Q: The target is N(4)-acetylcytidine amidohydrolase from Vibrio atlanticus: MTAPTTMTFFERFETDILSGKKTITIRDESERNYQPGSVVEVSTLEQGRVFCNLKIISVEPILFYDLGEFHAQQENMTLDVLKDVIQDIYPGISQLYVVSYELV

The starting binder is a nanobody, numbered sequentially rather than by an antibody scheme: DVQLVESGGGLVQPGGSLRLSCVASGFKFRIAEMGWVRQAPGKGLEWVSDIDLNGKAFYADSVKGRFAISRDNAKNTLYLQMNRLKPEDTAVYYCARHSYLPLSSKEEYFDIAGQGTQVTVSS

The two are predicted to dock like this:
């Protein structure tokens, strides 16, 4: 598959992305193909409203067991809650991908 | 199984207020992202509001400043306080659970399981 040119987030992350507080997103294998150096158009999931562009910095694999306080803070959750939410969405998942980006 | 039971709708005059409730069961409400969507006669679903697991609220532009979403995790209940109601707010209102975190959100994210509650604003 070619590299994605768009990325979506829930409305609740817009402010944190625009302020620079949220600089990563955690994705599964289906979204591991973002290309470092590329720019993606960002929209909200709820309305499809475009609100910014992000430059992809890196895409790095991470084991579920290695998720830590930084990842939880980026998602505005405690670590225990983050792990619960991920297992609710993807039961039994062992590997995820940290997509790092910057606002452009 | 997931159950969402909406209530609190009714007939009101323009400028009036209503408070909607949604009692949830069958999932871990305290960690769920919750929201309200509405469907006006002959129209598709329209997003109204979301509230995250920390209680932070988000609103569609059409309702900002007039509606207030809240949650009570001890009662597994979601609320929507609707003030300064307008005829264009007439719709069936559904509460919804988000199906996905933004971790891999490429699909429909609202999980609607209830029958909704009718709000009619008419002079």
């Amino acid at each position: 598959m070619t590299a994605p040119t768009t990325m979506t987030f829930f409305e609740r992350f817009e402010t944190d992305i625009l302020s620079g507080k949220k600089t990563i997103t955690i994705r599964d294998e289906s979204e591991r193909n973002y290309q470092p150096g590329s720019v993606v158009e960002v929209s909200t999931l709820e309305q499809g409203r475009v609100f910014c562009n992000l430059k992809i910095i890196s895409v790095e694999p991470i084991l579920f067991y290695d998720l830590g306080e930084f990842h939880a803070q980026q998602e505005n959750m405690t670590l225990d809650v983050l792990k619960d939410v991920i297992q609710d969405i993807y039961p039994g998942i062992s590997q995820l991908y940290v997509v790092s980006y910057e606002l452009v | 199984d997931v159950q969402l039971v909406e209530s609190g709708g009714g007939l009101v005059q323009p400028g009036g207020s209503l408070r909607l409730s949604c009692v949830a069961s069958g999932f871990k409400f305290r960690i769920a992202e919750m929201g309200w969507v509405r469907q006006a006669p002959g129209k598709g679903l329209e997003w109204v509001s979301d509230i995250d697991l920390n209680g932070k609220a988000f609103y569609a532009d059409s309702v900002k400043g007039r509606f207030a979403i809240s949650r009570d995790n001890a009662k597994n209940t979601l609320y929507l306080q609707m003030n300064r109601l307008k005829p264009e707010d007439t719709a069936v209102y559904y509460c919804a659970r988000h199906s996905y975190l933004p971790l891999s959100s490429k699909e429909e994210y609202f999980d609607i399981a209830g029958q909704g509650t009718q709000v009619t604003v008419s002079s």

Where do they meet?

A: The binder's CDR3 loop lies against target hydrophobics including F10, I26, V85, I86 and Y90, bordered by the target's charged R12, R27, E31 and E46. All structures and outcomes here are computed, with a model's assessment of the interface standing in for experiment.

Q: What does D50→H with P102→F do?

A: It brings a predicted loss. Binder D50 sat near the like-charged target E46, and P102 against target F10 and F13. The variant cannot be placed reliably, so neither swap can be singled out.

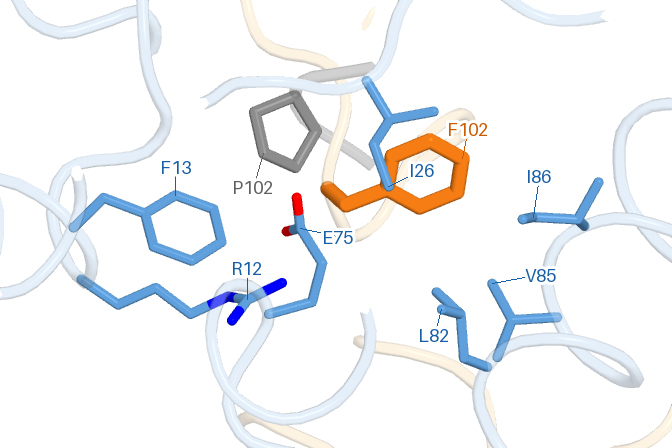
P102→F near target F13, I26 and E75, with the old side chain gray, the new one orange and the target blue. In every panel, a dashed line is a polar contact in that particular model; the text goes by what most predictions agree on, which may be fewer bonds.

Q: And S105→W, K106→R and Y109→H?

A: Computed binding goes down. Binder Y109 rested on target F10, L45 and E46, while S105 and K106 contributed little contact. The new pose is too uncertain to reveal a cause.

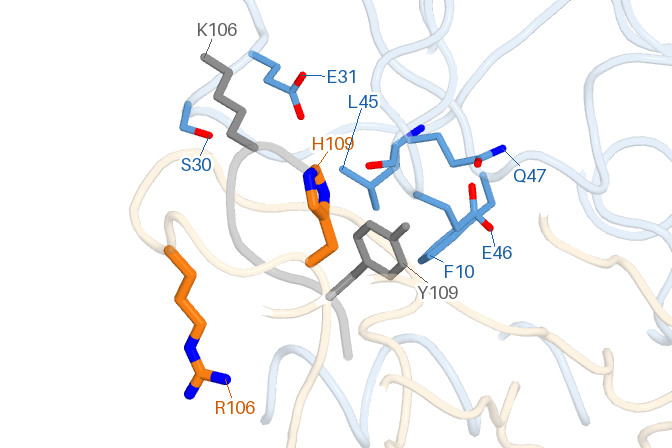
Y109→H and K106→R near target F10, L45 and E46.

Q: What about L103→S with S104→G?

A: Predicted affinity is about level. The binder gives up leucine's packing against target I26 and I86, and S104's hydrogen bond to target Y90. In a shifted pose, new bonds to target F10, T25, R27 and E75 may compensate.

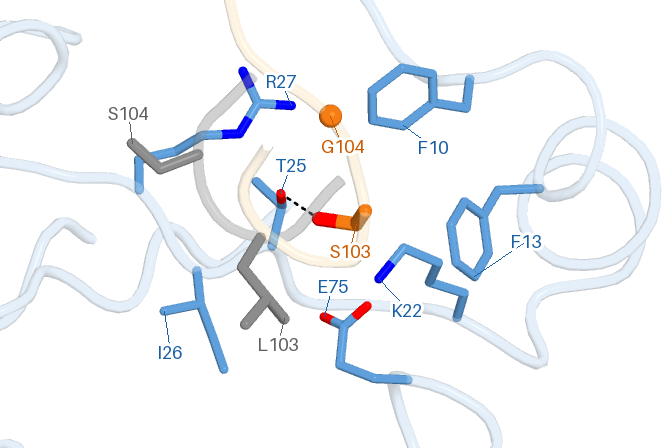
L103→S and S104→G near target F10, T25 and R27, with the old binder laid onto the new pose.

Q: And L103→S with S105→N?

A: This is a predicted gain, and it becomes the incumbent, the design that later swaps build on. Binder position 103 leaves target I26 and I86, and neither new side chain makes much contact. The benefit may come from a shift in pose, which lets binder Y100 hydrogen-bond to target E75 and binder I31 reach target D84.

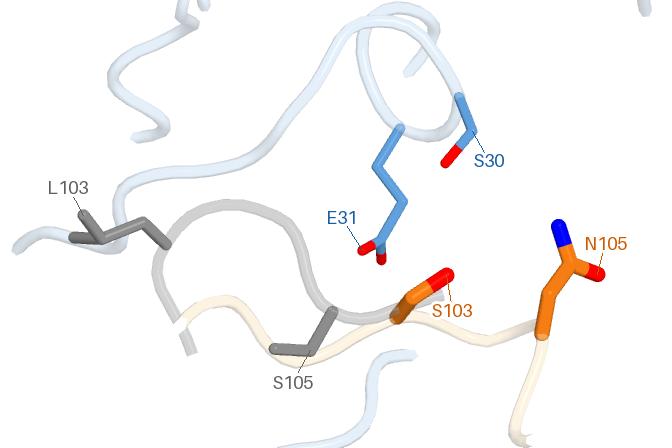
L103→S and S105→N near target S30 and E31, with the old binder laid onto the new pose.

Q: How does H98→F fare?

A: It scores below the incumbent. Phenylalanine settles against target F10, which histidine only grazed, but the binder loses packing with target V81, R12 and E11. One closer contact seems to cost others.

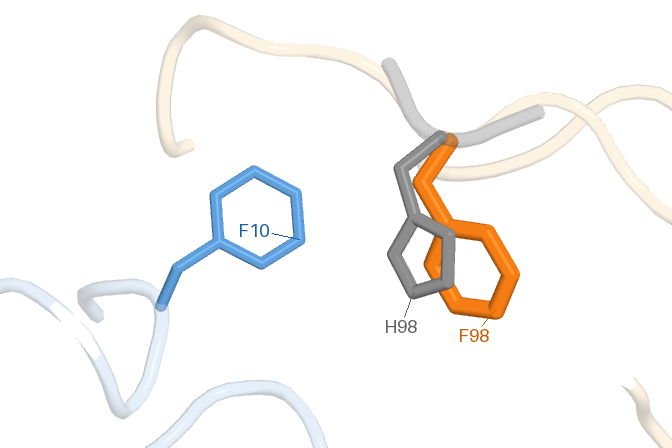
H98→F beside target F10.

Q: What does K106→R do alone?

A: Computed binding holds steady. Lysine only brushed target L45, whereas arginine bonds to the backbone of target L45 and E46. Losses elsewhere, including binder K28's salt bridge to target D84, may cancel that.

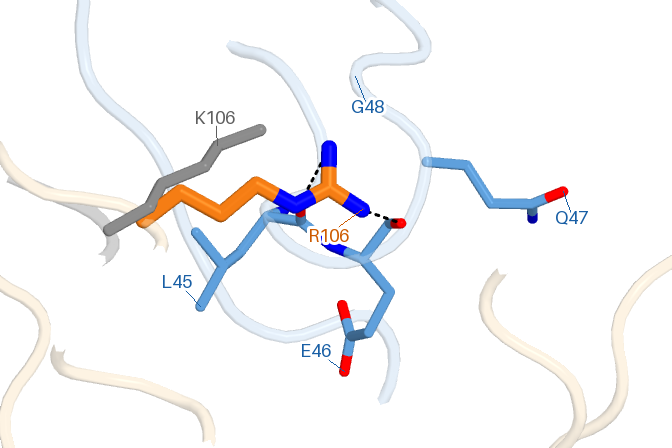
K106→R beside target L45 and E46.

Q: And E33→D?

A: Predicted affinity is lower. Binder E33 formed a salt bridge with target R12. Aspartate keeps the charge but is one carbon shorter and may not reach, though there is no dependable pose to confirm this.

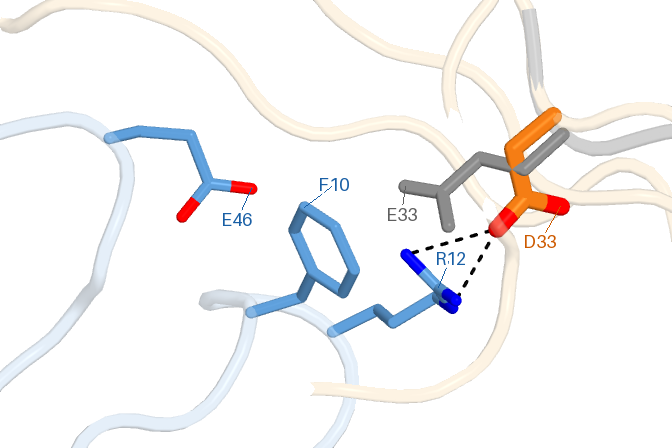
E33→D near target R12 and E46.

Q: What follows from L53→Y with S104→Y?

A: A slight predicted loss. Both binder positions had only glancing contacts. Now Y53 lies against target M77 and V81 and bonds to the N76 backbone, while Y104 meets target P4 and E31. These added contacts do not explain the decline.

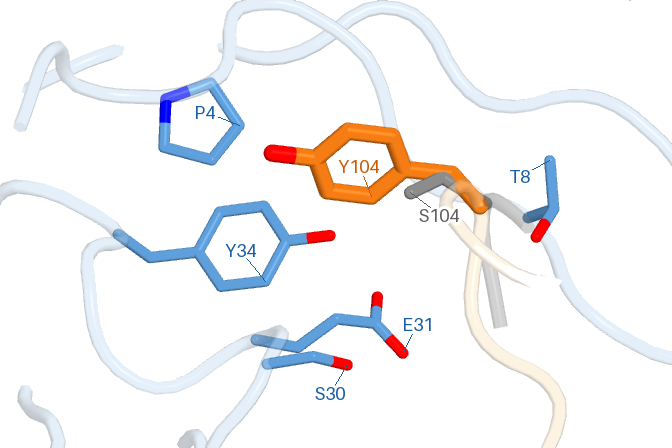
S104→Y near target P4 and E31.

Q: What about P102→G?

A: The modelled interface deteriorates. Glycine makes a backbone hydrogen bond to target R27 but lacks the ring that covered target F10. It probably also loosens the loop, as neighbouring binder residues lose bonds to target E75 and Y90.

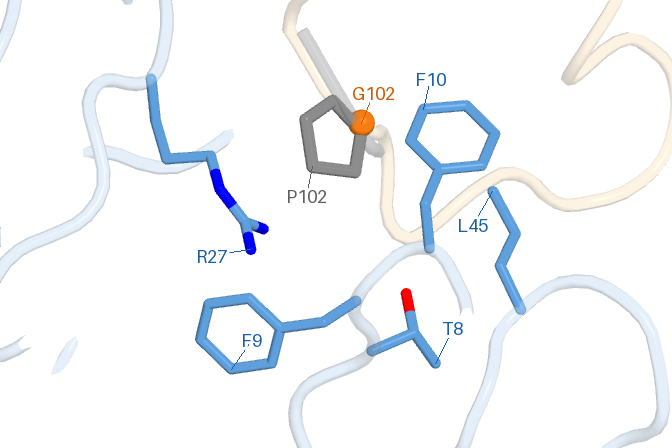
P102→G near target F10 and R27.

Q: And L53→I, Y100→F and K106→R together?

A: Computed binding goes up, and all three are carried forward. Binder F100 gives up tyrosine's hydrogen bond to target E75 but keeps its packing there and with M77, L82, V85 and I86, adding contact and a backbone bond to target Y90. This mostly greasy pocket may suit a ring without a hydroxyl. However, binder I53 also sits closer against target M77, and although R106 has no stable partner, no swap is isolated.

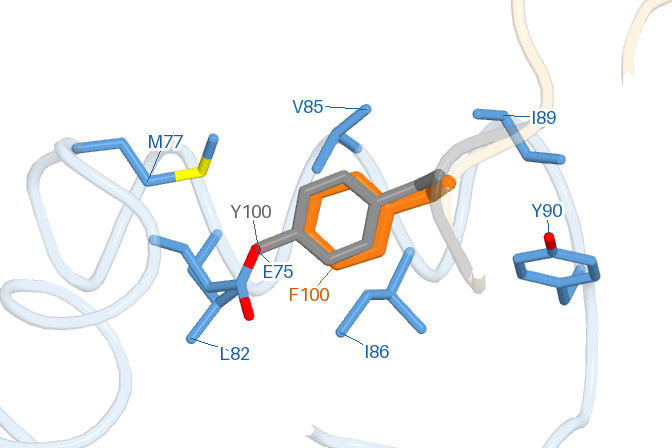
Y100→F among target E75, L82, V85, I86 and Y90.

Q: What does P102→G do in this incumbent?

A: It causes a large predicted loss. Proline here nestles against target F9, F10 and R27. Glycine keeps only the backbone bond to R27, suggesting that the ring's packing and stiffness are what count.

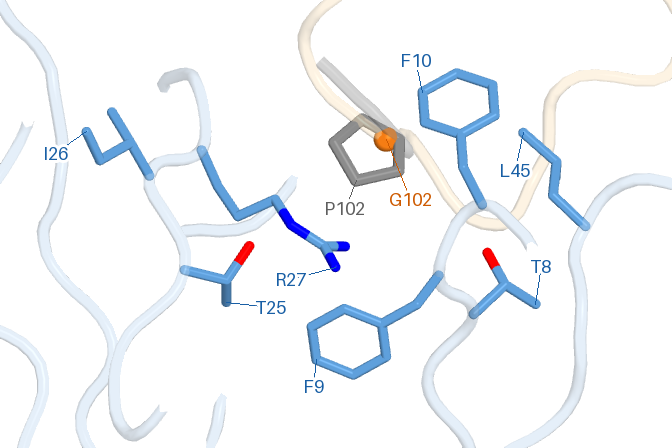
P102→G near target F9, F10 and R27.

Q: Suppose P102→G comes with S103→P?

A: The variant scores below the incumbent. Binder P103 reaches target F10 and L45 but gives up serine's hydrogen bonds to target S30 and E31. A proline one position along apparently cannot fully replace P102.

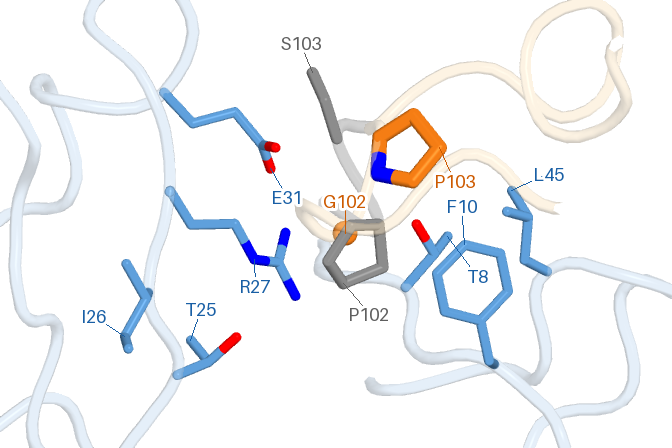
P102→G and S103→P near target T8, F10 and L45.

Q: And Y109→A with D111→L?

A: Predicted affinity hardly moves. Alanine keeps tyrosine's contact with target L45 but loses E46, and leucine merely skims target I89 where aspartate had no lasting partner. A new bond from binder R106 to the target L45 backbone may offset the missing ring.

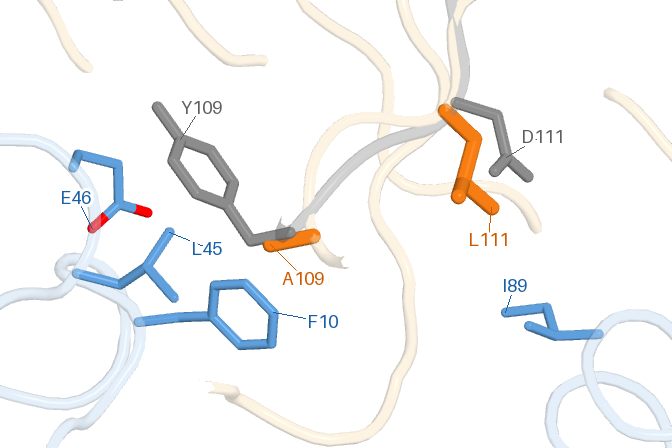
Y109→A and D111→L near target L45, E46 and I89.

Q: What about Y109→A with F58→Y?

A: It scores about level with the incumbent. Either ring at binder position 58 leans on target R12. Alanine again keeps only target L45, while binder R106 bonds to the backbone there, so Y109 appears replaceable in this setting.

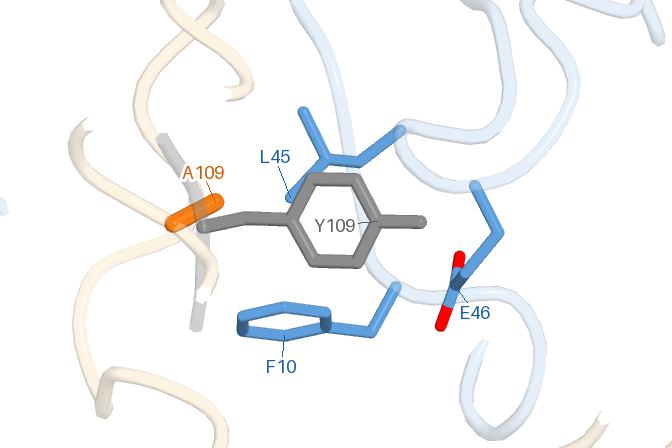
Y109→A near target F10, L45 and E46.

Q: How do F100→Y, P102→G and S103→D fare?

A: Computed binding goes down sharply, and the pose shifts. Binder D103 trades bonds with target S30 and E31 for a salt bridge to target R27, but lands near the target's negative E75. Binder Y100 loses target Y90, and the proline packing disappears. Removing proline was very costly alone, so the other swaps' share is unclear.

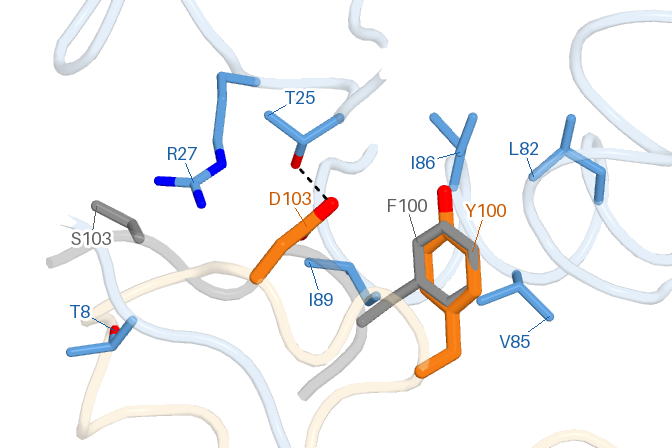
F100→Y and S103→D near target T25, R27, V85 and I86.

Q: And L101→F?

A: The modelled interface improves, making this the incumbent. Leucine touched target I26 and Y90. Phenylalanine keeps both, along with the backbone bond to Y90, and extends to target R27, D28, I93 and L96. The larger ring seems to fill space that leucine left empty.

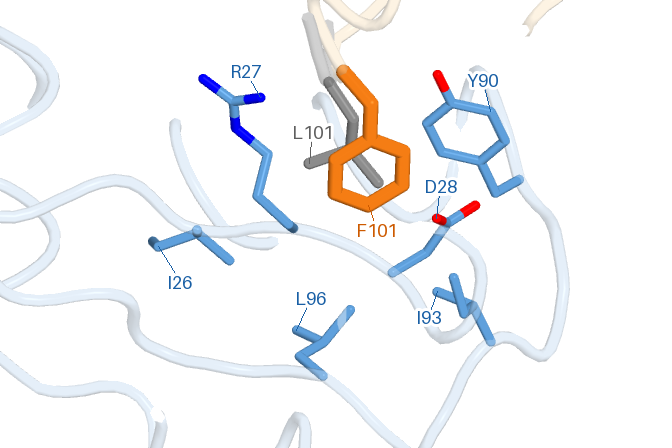
L101→F among target I26, Y90, I93 and L96.

Q: What about D50→N with F101→Y?

A: Predicted affinity is far lower. Binder N50 replaces a like-charge approach to target E46 with a hydrogen bond, which looks helpful. But binder Y101 bonds to target D28 and loses target I26, I93 and L96. Its hydroxyl may draw the ring out of the hydrophobic pocket, though neither swap appears alone.

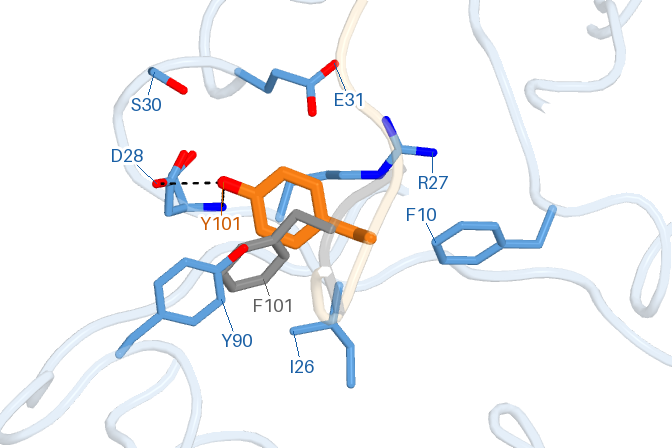
F101→Y near target I26, R27, D28 and Y90.

Q: And F100→I, F101→L and P102→G?

A: The modelled interface deteriorates greatly. Binder I100 makes only faint contacts where phenylalanine was well seated, L101 no longer reaches target I93 or L96, and G102 loses the packing along target T8 to F10. All three probably contribute.

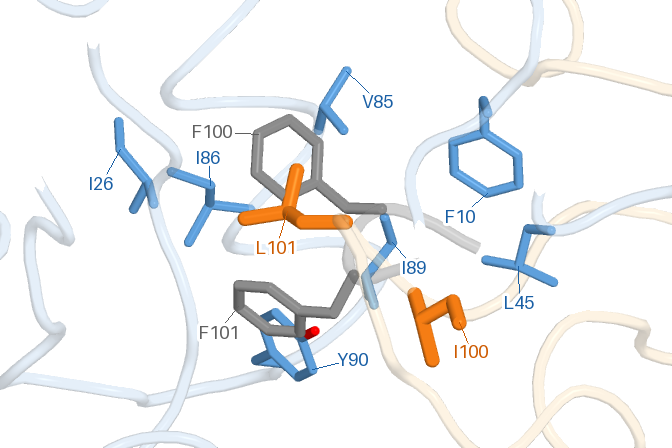
F101→L and F100→I near target I26, I86, I89 and Y90.

Q: Which design comes out best overall?

A: The one carrying L53→I, Y100→F, L101→F, L103→S, S105→N and K106→R. It scores far above the start, with a confidently predicted interface.

Its sequence is: DVQLVESGGGLVQPGGSLRLSCVASGFKFRIAEMGWVRQAPGKGLEWVSDIDINGKAFYADSVKGRFAISRDNAKNTLYLQMNRLKPEDTAVYYCARHSFFPSSNREEYFDIAGQGTQVTVSS

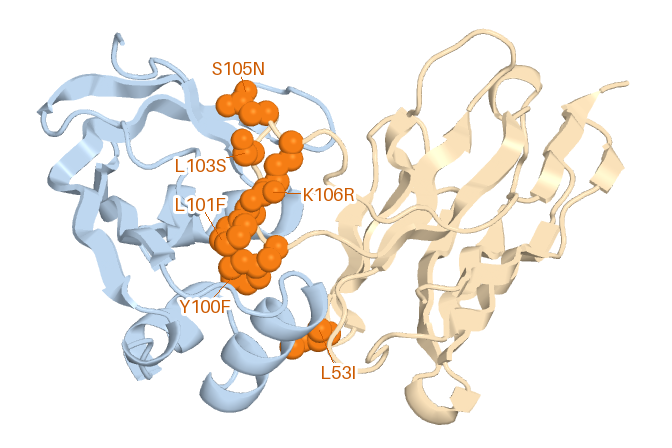
The final complex, with the target pale blue, the binder pale orange and side chains that differ from the start as orange spheres.

Q: What does this target want from a binder?

A: The predictions favor three consecutive nonpolar rings in CDR3. Binder F100 lies against target L82, V85 and I86, F101 reaches target I26, I93 and L96, and both make backbone bonds to target Y90. Binder P102 covers target T8 to F10 and probably holds the loop in shape. Around this core, the favored design has a small polar serine at 103, glutamate at 33 to reach target R12, and histidine rather than phenylalanine at 98. Binder positions 58, 106, 109 and 111 tolerate some change.

The predictions argue against glycine at 102 and a shorter acid at 33, and less certainly against hydroxyls or smaller side chains at 100 and 101. Extra contacts at the rim often bring no predicted gain, so the fit of the hydrophobic core comes first.